Reading a nanobody interface on a HicA family toxin

A glutamine on a beta strand of the target lies against the third binding loop, CDR3, of the binder studied here. Beside this strand runs a helix bearing arginines. The target is a HicA family toxin of a type II toxin-antitoxin system, from Bacteria candidate phyla, and the binder is a nanobody. All structures and binding effects described here are computed, not measured.

Target sequence: MSKLPRDVPGDQLIRALARAGWYQNHQVGSHVTLRHNEKPGKKLVIPVHPGRSLKPKILQRILREAELTIERPKELL

Starting nanobody: EVQLVESGGGQVETGGSLRLSCQASGSLSNAYQTAWFRQRPGKEREFVATIFLDDGDTTYGSSVKGRFTISRDNAKSTVYLQMNSLKPEDTAVYYCYANDYTSFSWGQGTQVTVSS

Residues are numbered sequentially along each chain, without an antibody numbering scheme. On the target, the glutamine is Gln24, the strand region includes Tyr23 through Gln27, and the helix presents Asp11, Ile14, Arg15, Ala18 and Arg19. Each mutant is compared with the parent sequence, meaning the best design up to that point.

If Asp55 to Thr were made in CDR2, binding would probably be about the same. The aspartate forms a salt bridge with target Arg19, whereas the neutral threonine only grazes it. This ion pair appears dispensable, as exposed ones often are, and the parent sequence stays.

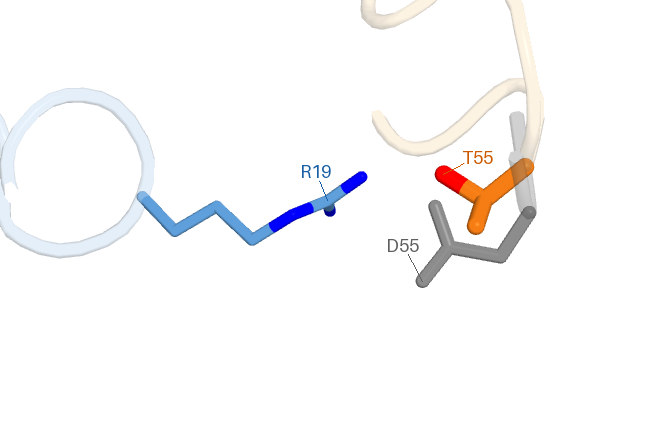
Asp55 to Thr beside target Arg19, with the old side chain gray, the new one orange and target residues blue. Here and below, any dashes link polar atoms that lie close in one sampled model; the description keeps to bonds found in a majority of the models.

The Tyr32 to Ala substitution in CDR1 is predicted to help binding greatly. The tyrosine rests against target Arg15, and alanine makes no lasting contact. However, binder Asp54 gains a salt bridge with Arg15, and binder Tyr101 extends its packing to target Asp11 and Ile14. Removing one ring may relieve crowding around Arg15. This mutant becomes the parent sequence.

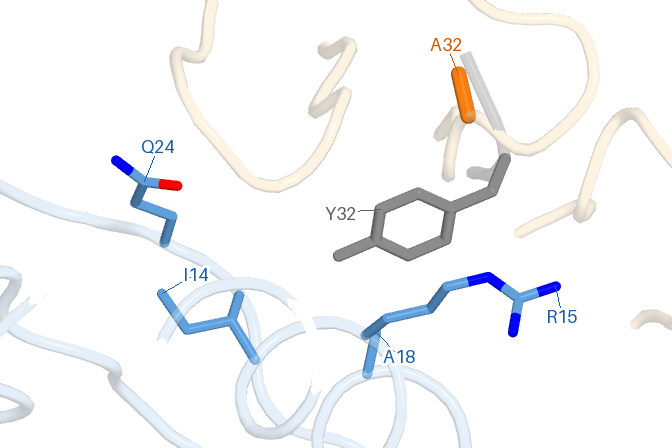
Tyr32 to Ala, with target Ile14, Arg15, Ala18 and Gln24.

Carrying Asp57 to Ser in CDR2 and Tyr101 to Gln in CDR3, the binder is expected to attach much less firmly. In the parent sequence, Asp57 pairs with target Arg19 and Tyr101 covers target Asp11, Ile14 and Arg15. The mutant cannot be placed reliably on the target, and this pair alone cannot show which substitution is responsible.

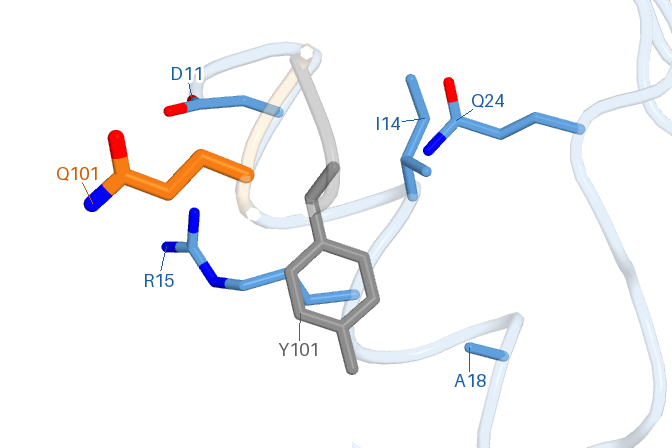
Tyr101 to Gln in the double mutant, with target Asp11, Ile14, Arg15, Ala18 and Gln24.

Versus the parent sequence, the mutant with only Tyr101 to Gln is probably a far weaker binder. Glutamine merely brushes target Asp11 and Gln24, giving up the ring's broad contact with the helix. This substitution suffices for a large predicted loss, plausibly because nothing else covers Ile14 and the long stem of Arg15 as well.

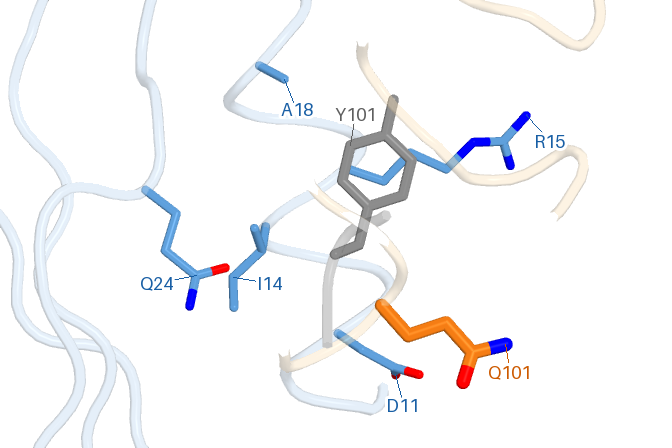
Tyr101 to Gln alone, with target Asp11, Ile14, Arg15, Ala18 and Gln24.

Swapped into CDR3 of the parent sequence, Asn99 to Lys and Tyr101 to His together impair modelled binding. Lysine lies along target Gln24 and hydrogen bonds to it, where asparagine has only slight contact with Ile14 and Gln24. The smaller histidine ring loses the tyrosine's hold on the helix. That loss may outweigh the gain, though the two effects are not separated.

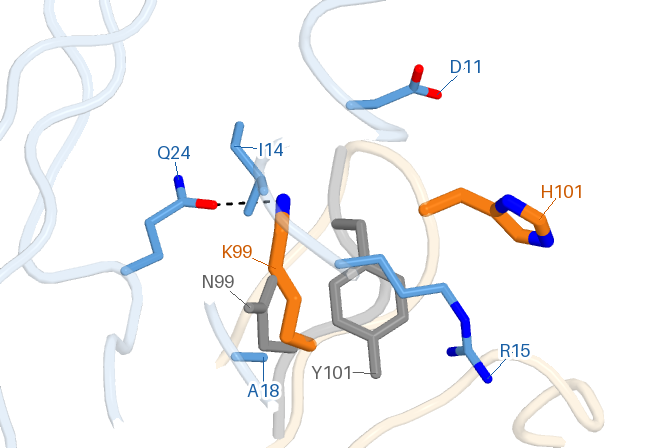
Asn99 to Lys and Tyr101 to His, with target Asp11, Ile14, Arg15, Ala18 and Gln24.

Introducing Thr102 to Glu into CDR3 leaves predicted affinity essentially unchanged. Threonine skims target Asp11, while glutamate presses against it and brings like charges together. Added contact and repulsion may cancel, and the substitution is not kept.

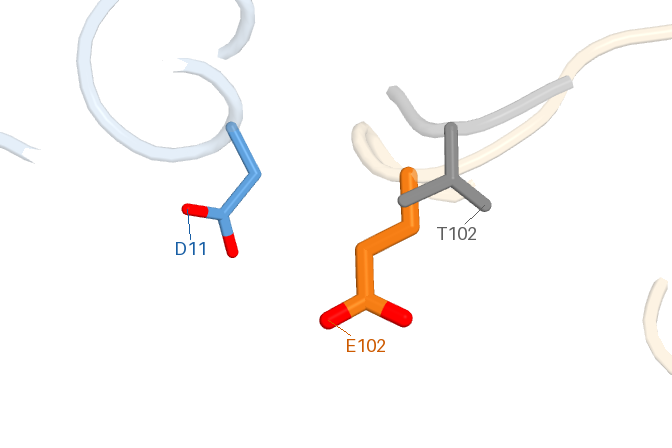
Thr102 to Glu beside target Asp11.

If Tyr97 to Met were made at the base of CDR3, binding would probably be severely compromised. The tyrosine lies against target Tyr23 and Gln24 and hydrogen bonds to the Gln24 backbone. Methionine offers neither a flat ring nor a hydroxyl, which may be why no dependable complex emerges.

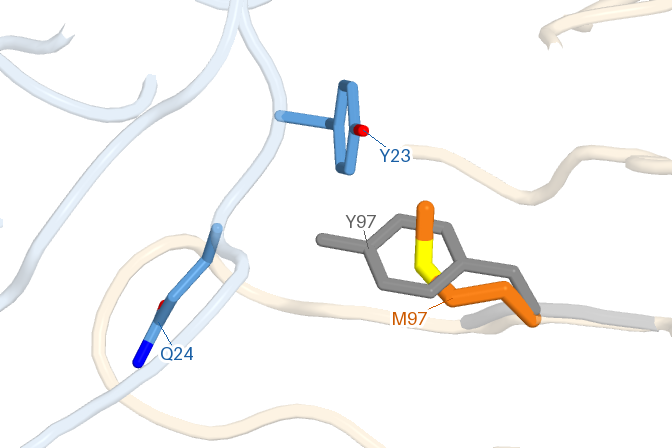
Tyr97 to Met, laid onto the parent's pose, with target Tyr23 and Gln24.

The Gln33 to Leu substitution in CDR1 is predicted to hurt binding. Both side chains make only glancing contact with target Ala18, so the local contacts do not explain the result. Binder Tyr101 does lose its packing against target Asp11, hinting at an indirect effect on the neighboring loop.

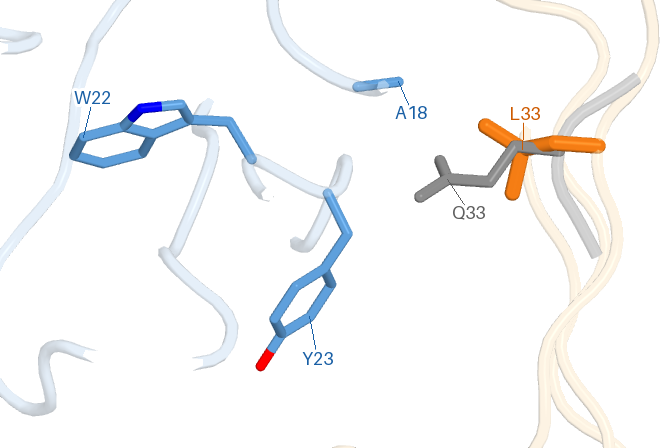
Gln33 to Leu, with target Ala18, Trp22 and Tyr23.

Carrying Ser103 to Trp and Phe104 to Tyr in CDR3, the binder is expected to attach far less firmly. Tryptophan, like serine, hardly reaches target Gln24. Phe104 spans target Gln24, Asn25, His26 and Gln27, and tyrosine keeps most of this, trading packing at Gln27 for a hydrogen bond to its backbone. Binder Tyr101 also gains contact with target Ala18. These contacts do not account for the loss, and neither substitution can be singled out.

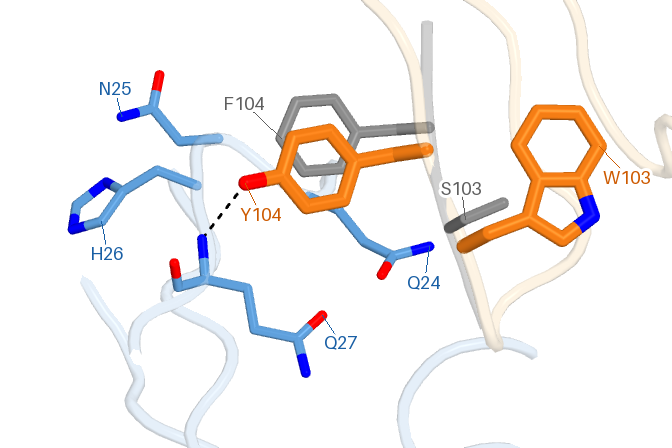
Ser103 to Trp and Phe104 to Tyr, with target Gln24, Asn25, His26 and Gln27.

Versus the parent sequence, the Asp55 to Glu mutant is probably an equally good binder. The longer side chain keeps the charge but slips out of the salt bridge with target Arg19. As with threonine, losing this pairing seems to cost little, and Asp55 stays.

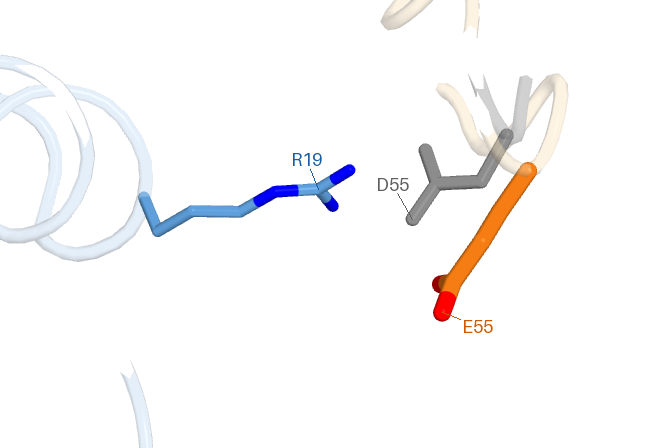
Asp55 to Glu beside target Arg19.

Swapped into CDR3 of the parent sequence, Asp100 to Gly boosts modelled binding. Neither residue makes a sustained contact with the target. Binder Asp54 even loses its salt bridge with target Arg15, and binder Tyr101 its packing against target Ile14, so contacts do not explain the gain. Glycine may let the loop adopt a more comfortable shape. This mutant, which also carries Ala32, becomes the parent sequence.

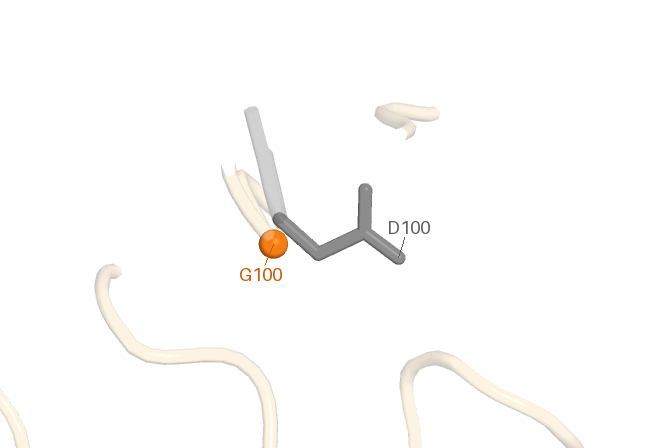
Asp100 to Gly, with no target residue close enough to be drawn.

Introducing Phe104 to Thr sharply decreases predicted affinity. In this parent sequence the ring lies across target Gln24, His26 and Gln27. A short, polar threonine presumably cannot span that surface, and the mutant has no trustworthy bound position.

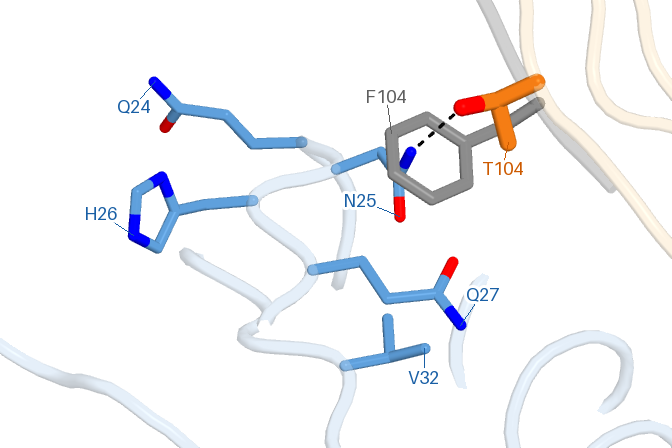
Phe104 to Thr, with target Gln24, Asn25, His26, Gln27 and Val32.

If Asn99 to Arg were made, binding would probably be badly compromised. Asparagine now hydrogen bonds to target Gln24, but with arginine the placement of the binder becomes uncertain. Lysine could make such a bond in the earlier double mutant, so the difficulty may be arginine's bulky charged tip, close to target Arg15.

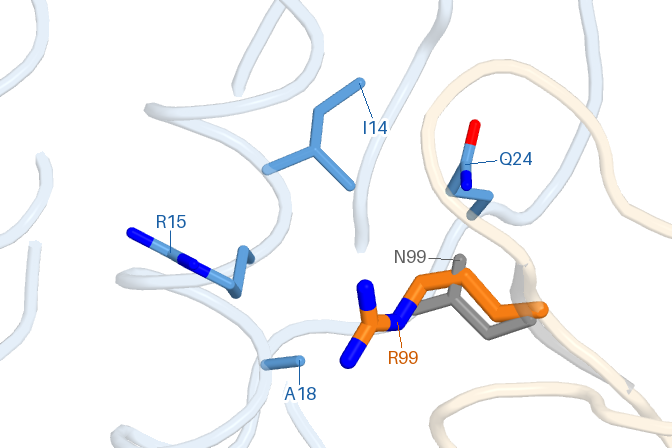
Asn99 to Arg, laid onto the parent's pose, with target Ile14, Arg15, Ala18 and Gln24.

The Tyr97 to Ile substitution is predicted to hurt binding greatly. Branched isoleucine cannot reproduce the ring's fit against target Tyr23 and Gln24 or its hydrogen bond to the Gln24 backbone, and no reliable complex results. Taken with methionine, this suggests that hydrophobicity alone is insufficient here.

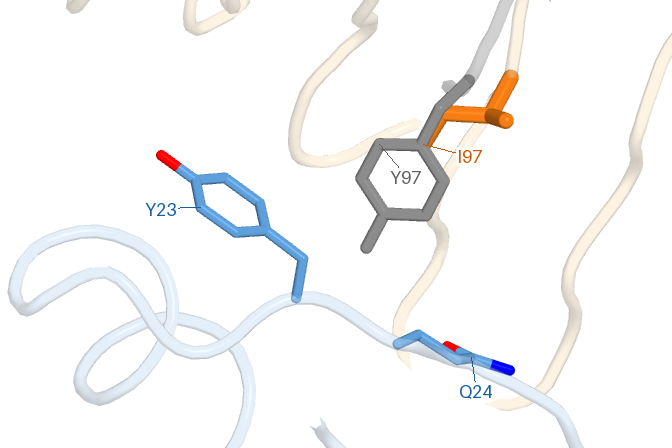
Tyr97 to Ile, with target Tyr23 and Gln24.

Carrying Phe104 to Leu, the binder is expected to attach much less firmly. Leucine keeps the nonpolar character of the ring that covers target Gln24, His26 and Gln27, yet the mutant finds no convincing position. As with threonine, the missing feature seems to be a broad, flat face.

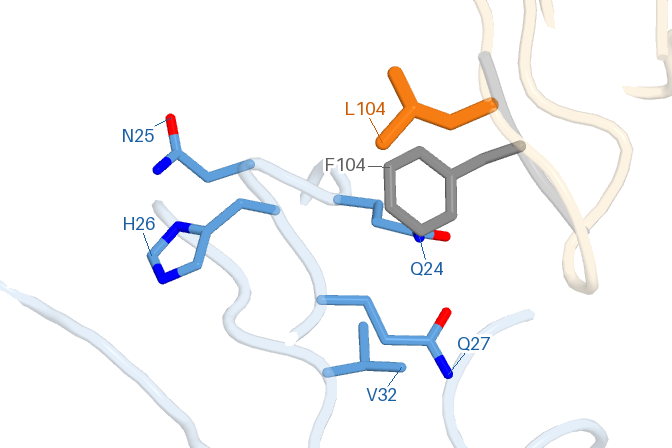
Phe104 to Leu, with target Gln24, Asn25, His26, Gln27 and Val32.

Versus the parent sequence, the mutant with Asp54 to Tyr in CDR2 and Tyr101 to Trp is probably a far weaker binder. Asp54 now forms a salt bridge with target Arg19, while tyrosine there finds no stable partner. Tryptophan preserves the contact of position 101 with target Arg15. Elsewhere, binder Tyr97 gains a hydrogen bond to target Gln24, and binder Thr102 loses its packing against target Asp11. The broken salt bridge is a plausible cause, but either substitution could contribute.

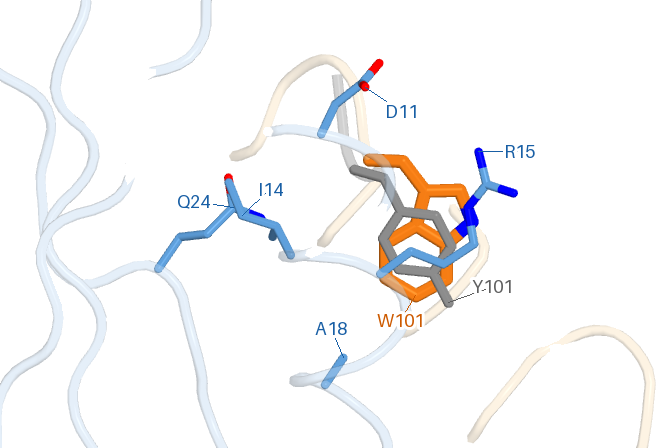
Tyr101 to Trp in the double mutant, with target Asp11, Ile14, Arg15, Ala18 and Gln24.

Swapped into the parent sequence, Asp57 to Ala and Thr102 to Ala together boost modelled binding. Position 57 gives up its salt bridge with target Arg19, and position 102 its packing against target Asp11, each retaining only a faint contact. Binder Tyr101 meanwhile regains target Ile14. Trimming these side chains may let the ring settle better, though neither substitution earns the credit alone. Both enter the parent sequence.

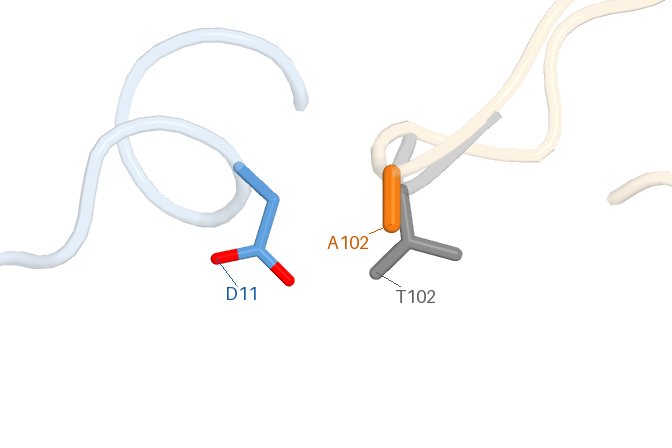
Thr102 to Ala in the double mutant, beside target Asp11.

Introducing Asp54 to Trp greatly decreases predicted affinity. The salt bridge with target Arg19 disappears, and the large ring makes no persistent contact in exchange. Together with the tyrosine mutant, this suggests that a small acid suits this position beside the arginine better than an aromatic does.

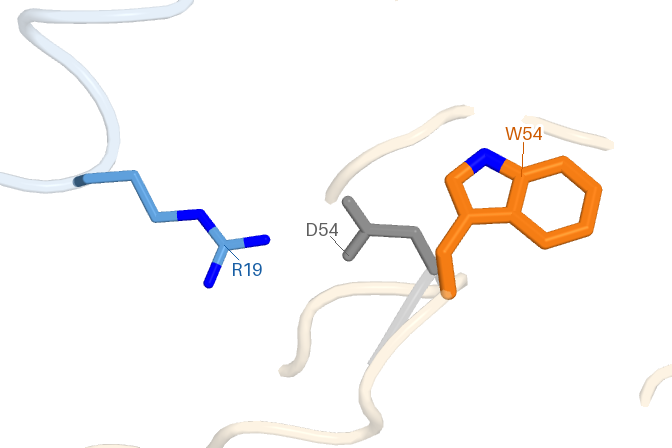
Asp54 to Trp beside target Arg19.

If Ala32 to Phe and Tyr101 to Gly were made together, binding would probably be about the same. Glycine loses the packing against target Ile14 and Arg15 but keeps the backbone hydrogen bond to target Gln24. Phenylalanine, unlike alanine, reaches target Arg15 and Ala18, and binder Tyr97 gains a hydrogen bond to Gln24. One ring seems to stand in for the other, which fits the idea that the two starting tyrosines crowd each other. The parent sequence stays.

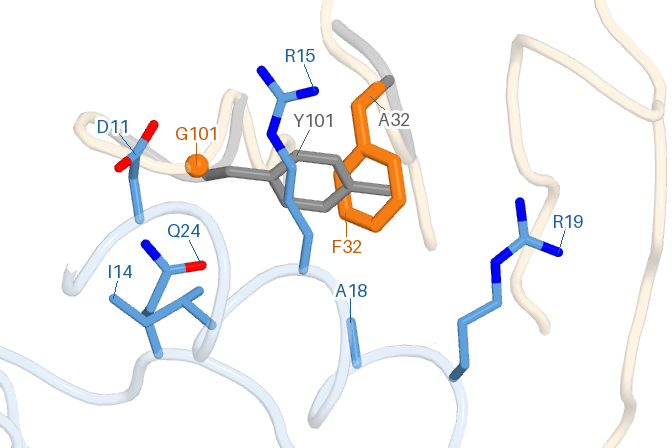
Ala32 to Phe and Tyr101 to Gly, with target Asp11, Ile14, Arg15, Ala18, Arg19 and Gln24.

The best design overall carries Tyr32 to Ala, Asp57 to Ala, Asp100 to Gly and Thr102 to Ala. It is predicted to bind far better than the starting nanobody, with a confidently modelled interface.

Final nanobody: EVQLVESGGGQVETGGSLRLSCQASGSLSNAAQTAWFRQRPGKEREFVATIFLDDGATTYGSSVKGRFTISRDNAKSTVYLQMNSLKPEDTAVYYCYANGYASFSWGQGTQVTVSS

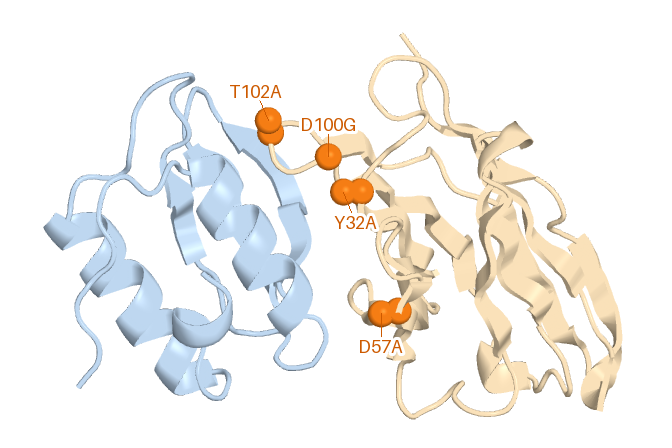
The whole final complex, with the target pale blue, the binder pale orange and side chains that differ from the start as orange spheres.

Along the target's strand, the predictions favor aromatic side chains: binder Tyr97 against Tyr23 and Gln24, with its backbone-directed hydrogen bond, and binder Phe104 across Gln24, His26 and Gln27. A compact polar residue, binder Asn99, suits Gln24. The framework, never varied here, adds Phe37 and Trp106 against target Tyr23, Phe47 against target Asn37, Arg45 hydrogen bonded to target Asn25 and Glu44 paired with target Arg35.

On the helix, the predictions favor a single ring over target Arg15, supplied by binder Tyr101 or apparently by phenylalanine at 32, while binder Phe52 covers Ala18 and Arg19. Of the binder's acids near Arg19, Asp54 seems the one to keep, since Asp55 tolerates replacement and Asp57 is gone from the best design. Glycine is favored at binder position 100, as are alanines at 57 and 102 when introduced together. The predictions argue against nonaromatic residues at 97 or 104, arginine at 99, leucine at 33, bulky rings at 54, and removing the ring at 101 without supplying another.